Side-chain replacements in a nanobody against an antibiotic biosynthesis monooxygenase

Target, an antibiotic biosynthesis monooxygenase from Roseobacteraceae: MHAVTVTFRARPNDATRFLAAIQRNAALSLLREPGCKRFDVCVAPDDPATVFLYELYVDEDAFELHKTTAHFKAFDAETRDWVTEKTVSRFTLTPQAEDVA

Starting nanobody and first reference, numbered sequentially: QVQLVESGGSLVQPGGSLRLSCAASGRTNSIGTTGWFRQAPGKEREFVAAIDWYDDYTNYADSAKGRFTLSRDNTKNTVYLQMNSLKPDDTAVYYCAASRNSVISTDPGKYAYWGQGTQVTVSS

Here is the predicted structure of the unmutated complex.
Amino acid sequence: MHAVTVTFRARPNDATRFLAAIQRNAALSLLREPGCKRFDVCVAPDDPATVFLYELYVDEDAFELHKTTAHFKAFDAETRDWVTEKTVSRFTLTPQAEDVA
Amino acid sequence: QVQLVESGGSLVQPGGSLRLSCAASGRTNSIGTTGWFRQAPGKEREFVAAIDWYDDYTNYADSAKGRFTLSRDNTKNTVYLQMNSLKPDDTAVYYCAASRNSVISTDPGKYAYWGQGTQVTVSS
């Protein structure tokens, strides 16, 4: 599987509405994209403006399709001016014996 | 190792336009983001704009929105900053910067590679 991590930092005054927008995008990604298998939303315990995402896709093409969806584009347009930092990293998820539960 | 070279800085009149270039060479496969910063005399280096090389995500400082536009030429490893409707307040040394991964940030400390700067002067 193709794993993507994203760390956002938002303006402090926009943190609450930014998190709400991320949660909507995460829910719609899981609901509407067969290729999106996981979309975890995490907030730094001492900084509500810092949000970490762990996303799993069936392959890299599924991640590219995710970026073309209406819900992703709406999220991106709504939040673009609230973001002061975005970091994206890409990984291949390796199989593990314990993961087969 | 990555080298960045800015060009295009010049003297222009208020209302004029300039196009700055940031050409990257060396291990350019490690570049994920190119950013532009500027520093006026007696001021701190401030964020102008940045573009992610993978998905074209762009971020502009409020002072640049509507007047400045980023673009890339993938075949030349070059990022351009088109500056329109220039004002005297835009006078500064403009620096190109690059990060190793897809990092878009207004913090200059997040960028690993820097050019030498190009002077932009806007005066009548």

All structures and binding effects here are computed predictions, and experiments might show otherwise.

Mutant 1. The predicted takeaway for Tyr54→Arg/Tyr57→Ile is that binding deteriorates. In the reference, these CDR2 tyrosines lie against basic target residues: Tyr54 against Arg90, and Tyr57 against Arg80 and Lys86. The mutant cannot be placed reliably on the target. Arginine may repel Arg90, and isoleucine lacks a flat ring to support long side chains, but the two effects cannot be separated.

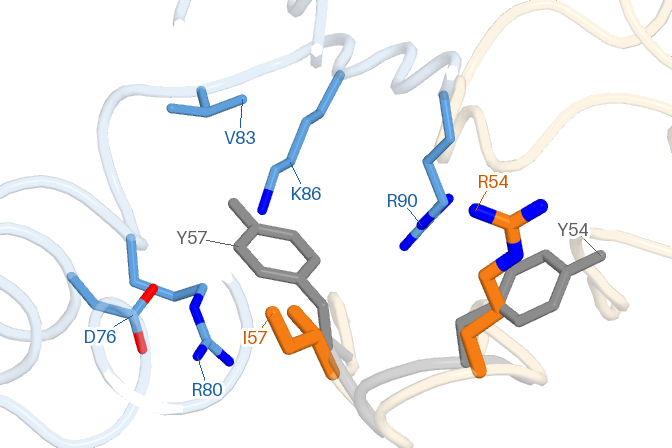
Tyr54→Arg/Tyr57→Ile overlaid on the reference pose near target Arg80, Lys86 and Arg90, with old side chains gray, new ones orange and target residues blue. Only one of the repeated predictions is pictured each time, with dashes for its possible hydrogen bonds; the discussion ignores those that don't recur across predictions.

Mutant 2. When Ser102→Leu/Ile104→Pro is put into the binder, predicted affinity falls. These CDR3 residues form backbone hydrogen bonds with a target strand, at Val88 and Lys86 respectively. Proline has no amide hydrogen and constrains the chain, so it may disrupt this pairing, although leucine could also contribute. No dependable pose emerges.

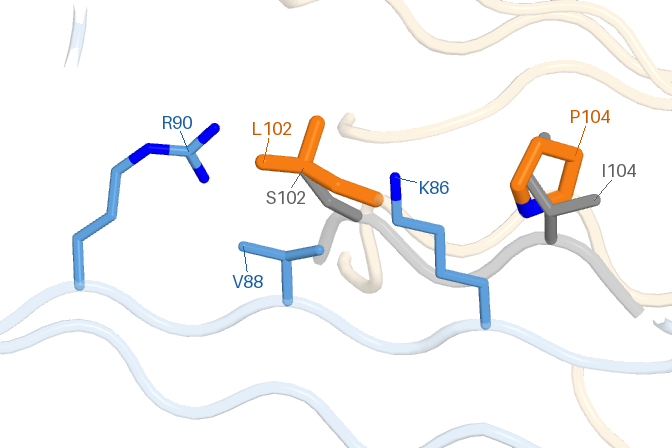
Ser102→Leu/Ile104→Pro overlaid on the reference pose, with target Lys86, Val88 and Arg90.

Mutant 3. The computed binding call for Ser102→Tyr is a loss. Besides its backbone bond, serine nestles against target Val88. The mutant's placement is uncertain, which suggests that a rigid aromatic ring fits poorly beside this strand.

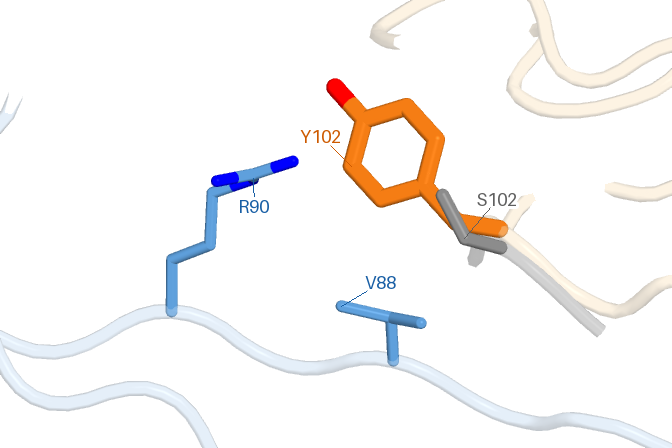
Ser102→Tyr with target Val88 and Arg90.

Mutant 4. According to the prediction, Asp55→Gly/Thr58→His binds worse than the reference. In CDR2, Asp55 only grazes target Lys67, while the backbone of Thr58 hydrogen-bonds to target Arg80. Glycine may loosen the loop, or histidine may shift that backbone, but without a trustworthy pose the cause remains open.

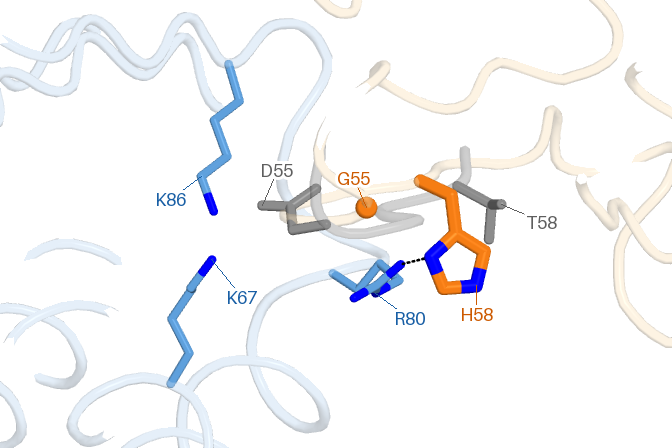
Asp55→Gly/Thr58→His with target Lys67, Arg80 and Lys86.

Mutant 5. In the case of Asp55→Arg/Lys110→Phe, modelled binding suffers. Lys110 in CDR3 rests against target Glu85 and forms a salt bridge with it, which phenylalanine cannot do. Arginine at 55 also brings positive charge toward target Lys67. Either could explain why the model finds no convincing arrangement.

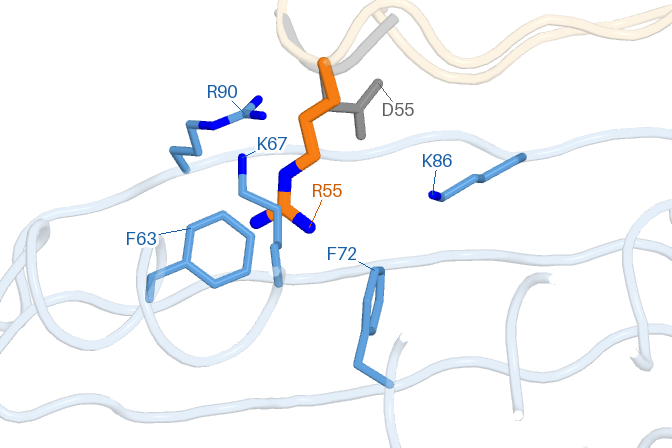
Asp55→Arg from this mutant, overlaid on the reference pose near target Lys67, Lys86 and Arg90.

Mutant 6. Bearing Asn101→Glu/Ile104→Val, the binder is predicted to bind much more strongly. In CDR3, Asn101 had no lasting target contact, and glutamate only brushes target Thr87. Valine keeps the backbone bond to target Lys86, while binder Val103 and Thr106 gain contact with target Glu85 and Thr84 respectively. The loop may sit more snugly along the strand, though neither replacement can be credited alone. This mutant becomes the reference.

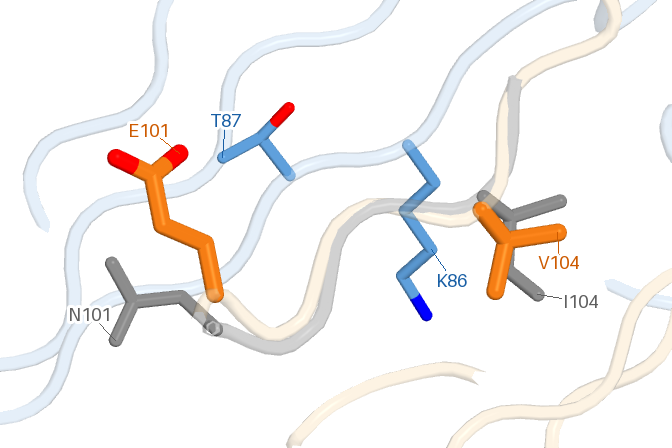
Asn101→Glu/Ile104→Val with target Lys86 and Thr87.

Mutant 7. For Lys110→Leu, the predicted takeaway is that binding deteriorates sharply. Leucine cannot maintain the salt bridge to target Glu85, and the pose becomes unreliable. Because this replacement stands alone, it points to the value of lysine's charge, in agreement with mutant 5.

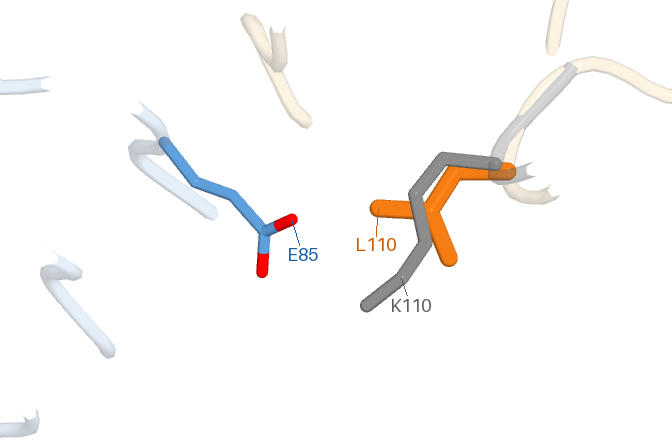
Lys110→Leu overlaid on the reference pose, with target Glu85.

Mutant 8. With Asp52→Lys/Tyr54→Phe in the binder, computed affinity falls steeply. Asp52 in CDR2 has no persistent target contact, whereas Tyr54 in this reference touches target Arg90 and hydrogen-bonds to target Glu64. Phenylalanine lacks the hydroxyl for that bond, and lysine adds positive charge near a basic patch. Either may matter, and no reliable pose distinguishes them.

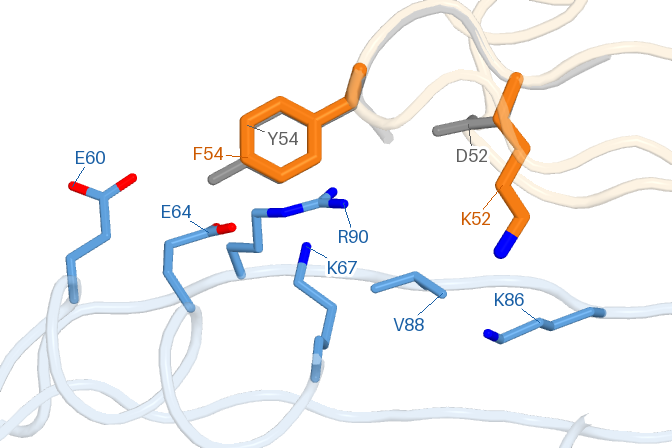
Asp52→Lys/Tyr54→Phe overlaid on the reference pose near target Glu64, Lys86 and Arg90.

Mutant 9. The modelled call for Ser105→His/Thr106→His is a large loss of binding. Ser105 fits against target Glu85 and hydrogen-bonds to it, while Thr106 touches target Thr84 and pairs with its backbone. The mutant's position is unresolved. Histidine may be too bulky to reproduce serine's close bond, although the replacement at 106 may share responsibility.

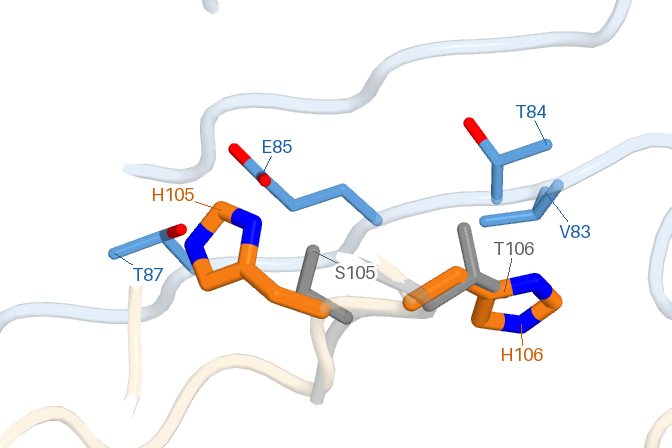
Ser105→His/Thr106→His overlaid on the reference pose, with target Thr84, Glu85 and Thr87.

Mutant 10. The prediction has Tyr57→Trp/Val104→Met binding far worse than the reference, with no dependable pose. Tryptophan is aromatic but may not fit where tyrosine meets target Arg80 and Lys86. Methionine lacks the β-branching of valine and isoleucine, which may help hold position 104 extended for its backbone bond to Lys86.

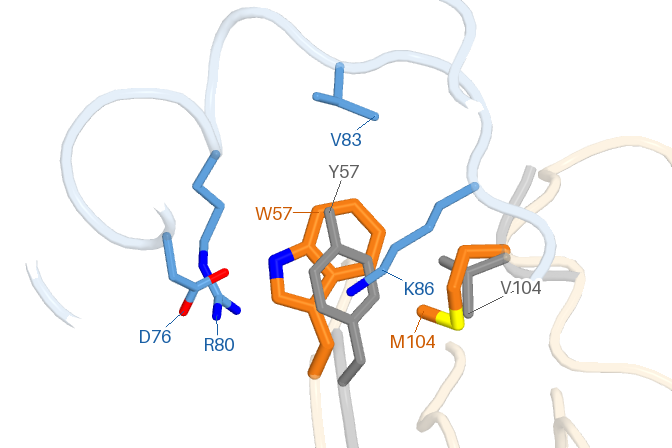
Tyr57→Trp/Val104→Met with target Arg80, Val83 and Lys86.

Mutant 11. As for Thr106→Tyr, predicted binding improves. Tyrosine preserves both the backbone bond and the close contact with target Thr84, and adds a hydrogen bond to target Arg11, probably through its longer reach. Binder Ser102 also gains a hydrogen bond to target Arg90. Bulk alone at 106 is therefore unlikely to explain mutant 9. This mutant becomes the reference.

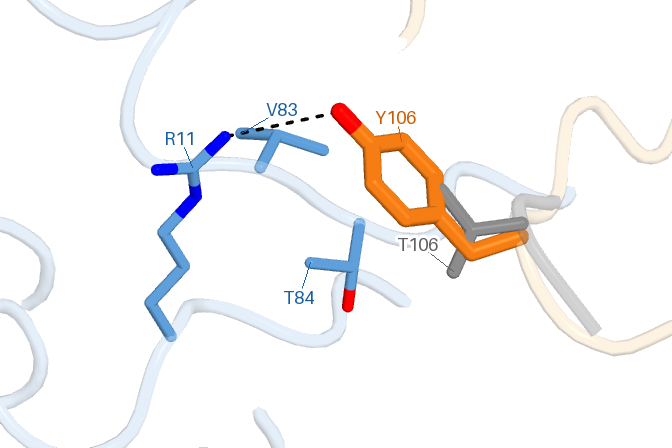
Thr106→Tyr with target Arg11, Val83 and Thr84.

Mutant 12. Carrying Val103→Arg, the binder is expected to bind much less strongly. Valine sits against target Glu85 and Thr87. Arginine instead lies along target Thr84, Glu85 and Lys86 and hydrogen-bonds to the Thr84 backbone, with the binder in a different pose. The long, charged side chain apparently cannot fit the original arrangement, and its new contacts do not compensate.

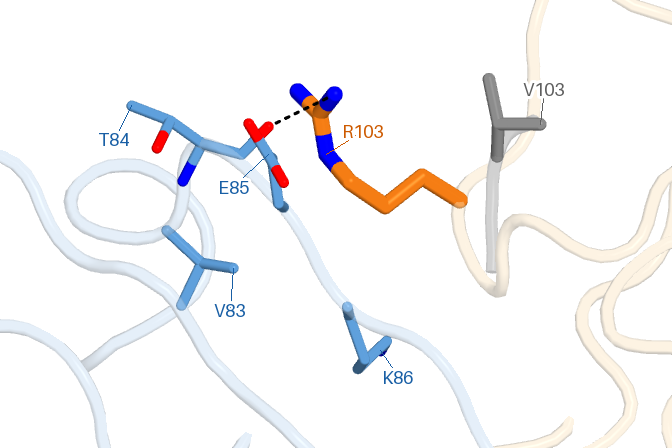
Val103→Arg with the reference binder overlaid on the new pose, beside target Thr84, Glu85 and Lys86.

Mutant 13. The computed takeaway for Tyr57→Gln is a marked deterioration in binding. Glutamine offers no ring to lie against target Arg80 and Lys86, and the model cannot settle on a pose. Together with the isoleucine and tryptophan mutants, this suggests that both the shape and the size of tyrosine matter.

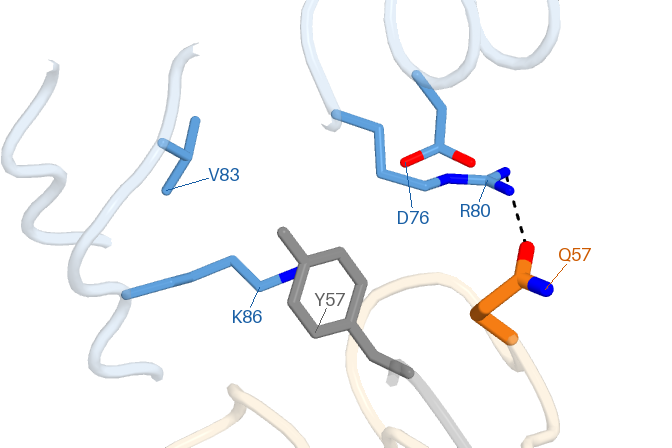
Tyr57→Gln with target Arg80, Val83 and Lys86.

Mutant 14. When Ala112→Ser is introduced, predicted affinity holds about level. Neither side chain at this CDR3 position keeps contact with the target. Binder Lys110 is no longer close to the like charge of target Arg9, but this brings no evident benefit. The reference stays unchanged.

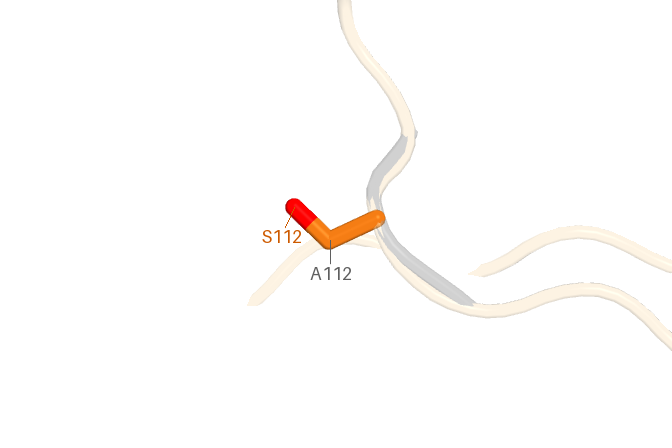
Ala112→Ser, with no target residue near enough to be drawn.

Mutant 15. The predicted binding call for Asp52→Trp/Thr58→Tyr is a large loss. Aspartate only skims target Arg90, whereas tryptophan presses against target Lys86 and Val88. Position 58 keeps its backbone bond to target Arg80. Binder Asp55 gains a salt bridge with Arg90 and binder Asn59 meets Arg80, but Tyr54 loses Arg90 and its hydrogen bonds to target Glu60 and Glu64. The added bulk may rearrange CDR2 unfavorably, though the contacts do not settle the cause.

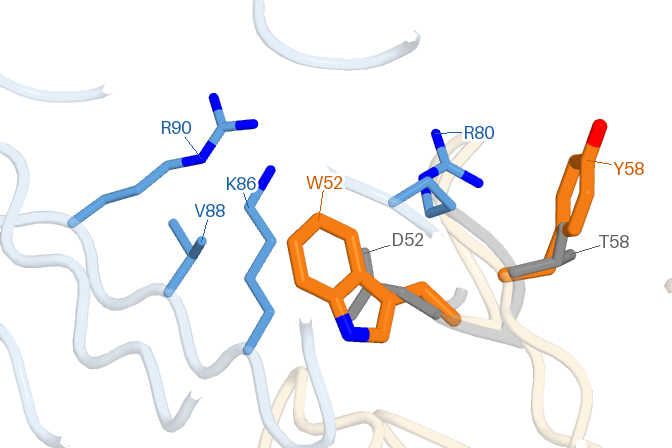
Asp52→Trp/Thr58→Tyr with target Arg80, Lys86, Val88 and Arg90.

Mutant 16. According to the prediction, Trp53→Leu/Ser102→Glu binds better than the reference. Position 53 in CDR2 makes no steady target contact before or after. Glutamate retains serine's backbone bond and contact with target Val88, and exchanges the hydrogen bond to target Arg90 for a salt bridge. That charge pairing is a plausible cause, but leucine may contribute indirectly. Binder Tyr54 again loses its bonds to target Glu60 and Glu64, so these appear dispensable. Both replacements are kept.

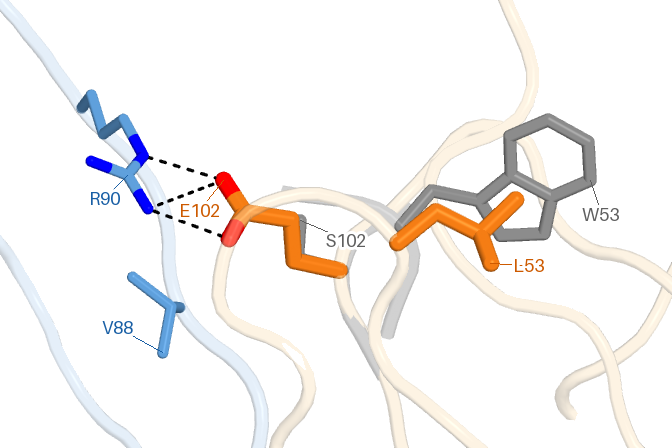
Trp53→Leu/Ser102→Glu with target Val88 and Arg90.

The best design carries Trp53→Leu/Asn101→Glu/Ser102→Glu/Ile104→Val/Thr106→Tyr. It has a confidently modelled interface and is predicted to bind far better than the starting nanobody.

Final sequence: QVQLVESGGSLVQPGGSLRLSCAASGRTNSIGTTGWFRQAPGKEREFVAAIDLYDDYTNYADSAKGRFTLSRDNTKNTVYLQMNSLKPDDTAVYYCAASREEVVSYDPGKYAYWGQGTQVTVSS

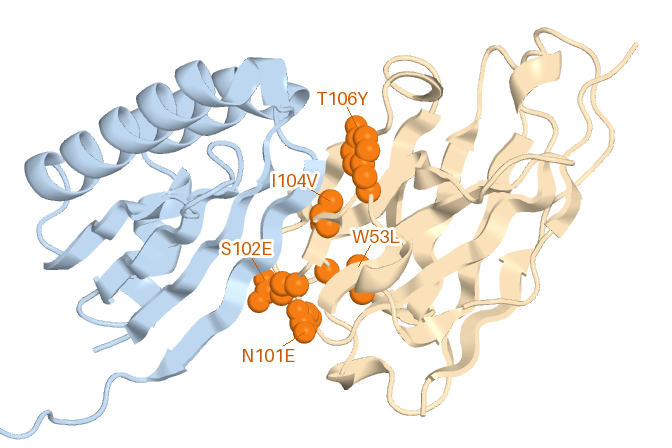
The final complex, with the target pale blue, the binder pale orange and side chains that differ from the start as orange spheres.

The predictions favor a binder whose CDR3 runs along the target strand, with positions 102, 104 and 106 pairing with the backbones of target Val88, Lys86 and Thr84. The preferred side chains are glutamate at 102 for target Arg90, compact valines at 103 and 104, and tyrosine at 106 to reach target Arg11. Binder Ser105 and Lys110 supply a hydroxyl and a positive charge for target Glu85.

In CDR2, the predictions favor tyrosine at 57 against target Arg80 and Lys86. The Thr58 backbone bonds to target Arg80, and Asn59 to the backbone of target Val83. Framework Asp62 and Lys65, never varied here, form salt bridges with target Arg11 and Asp81 respectively.

The clearest replacements to avoid are tyrosine at 102, arginine at 103, glutamine at 57 and a hydrophobic residue at 110. Paired replacements also suggest, less firmly, avoiding proline in the strand-pairing segment and added positive charge or bulk where CDR2 faces the target's basic residues.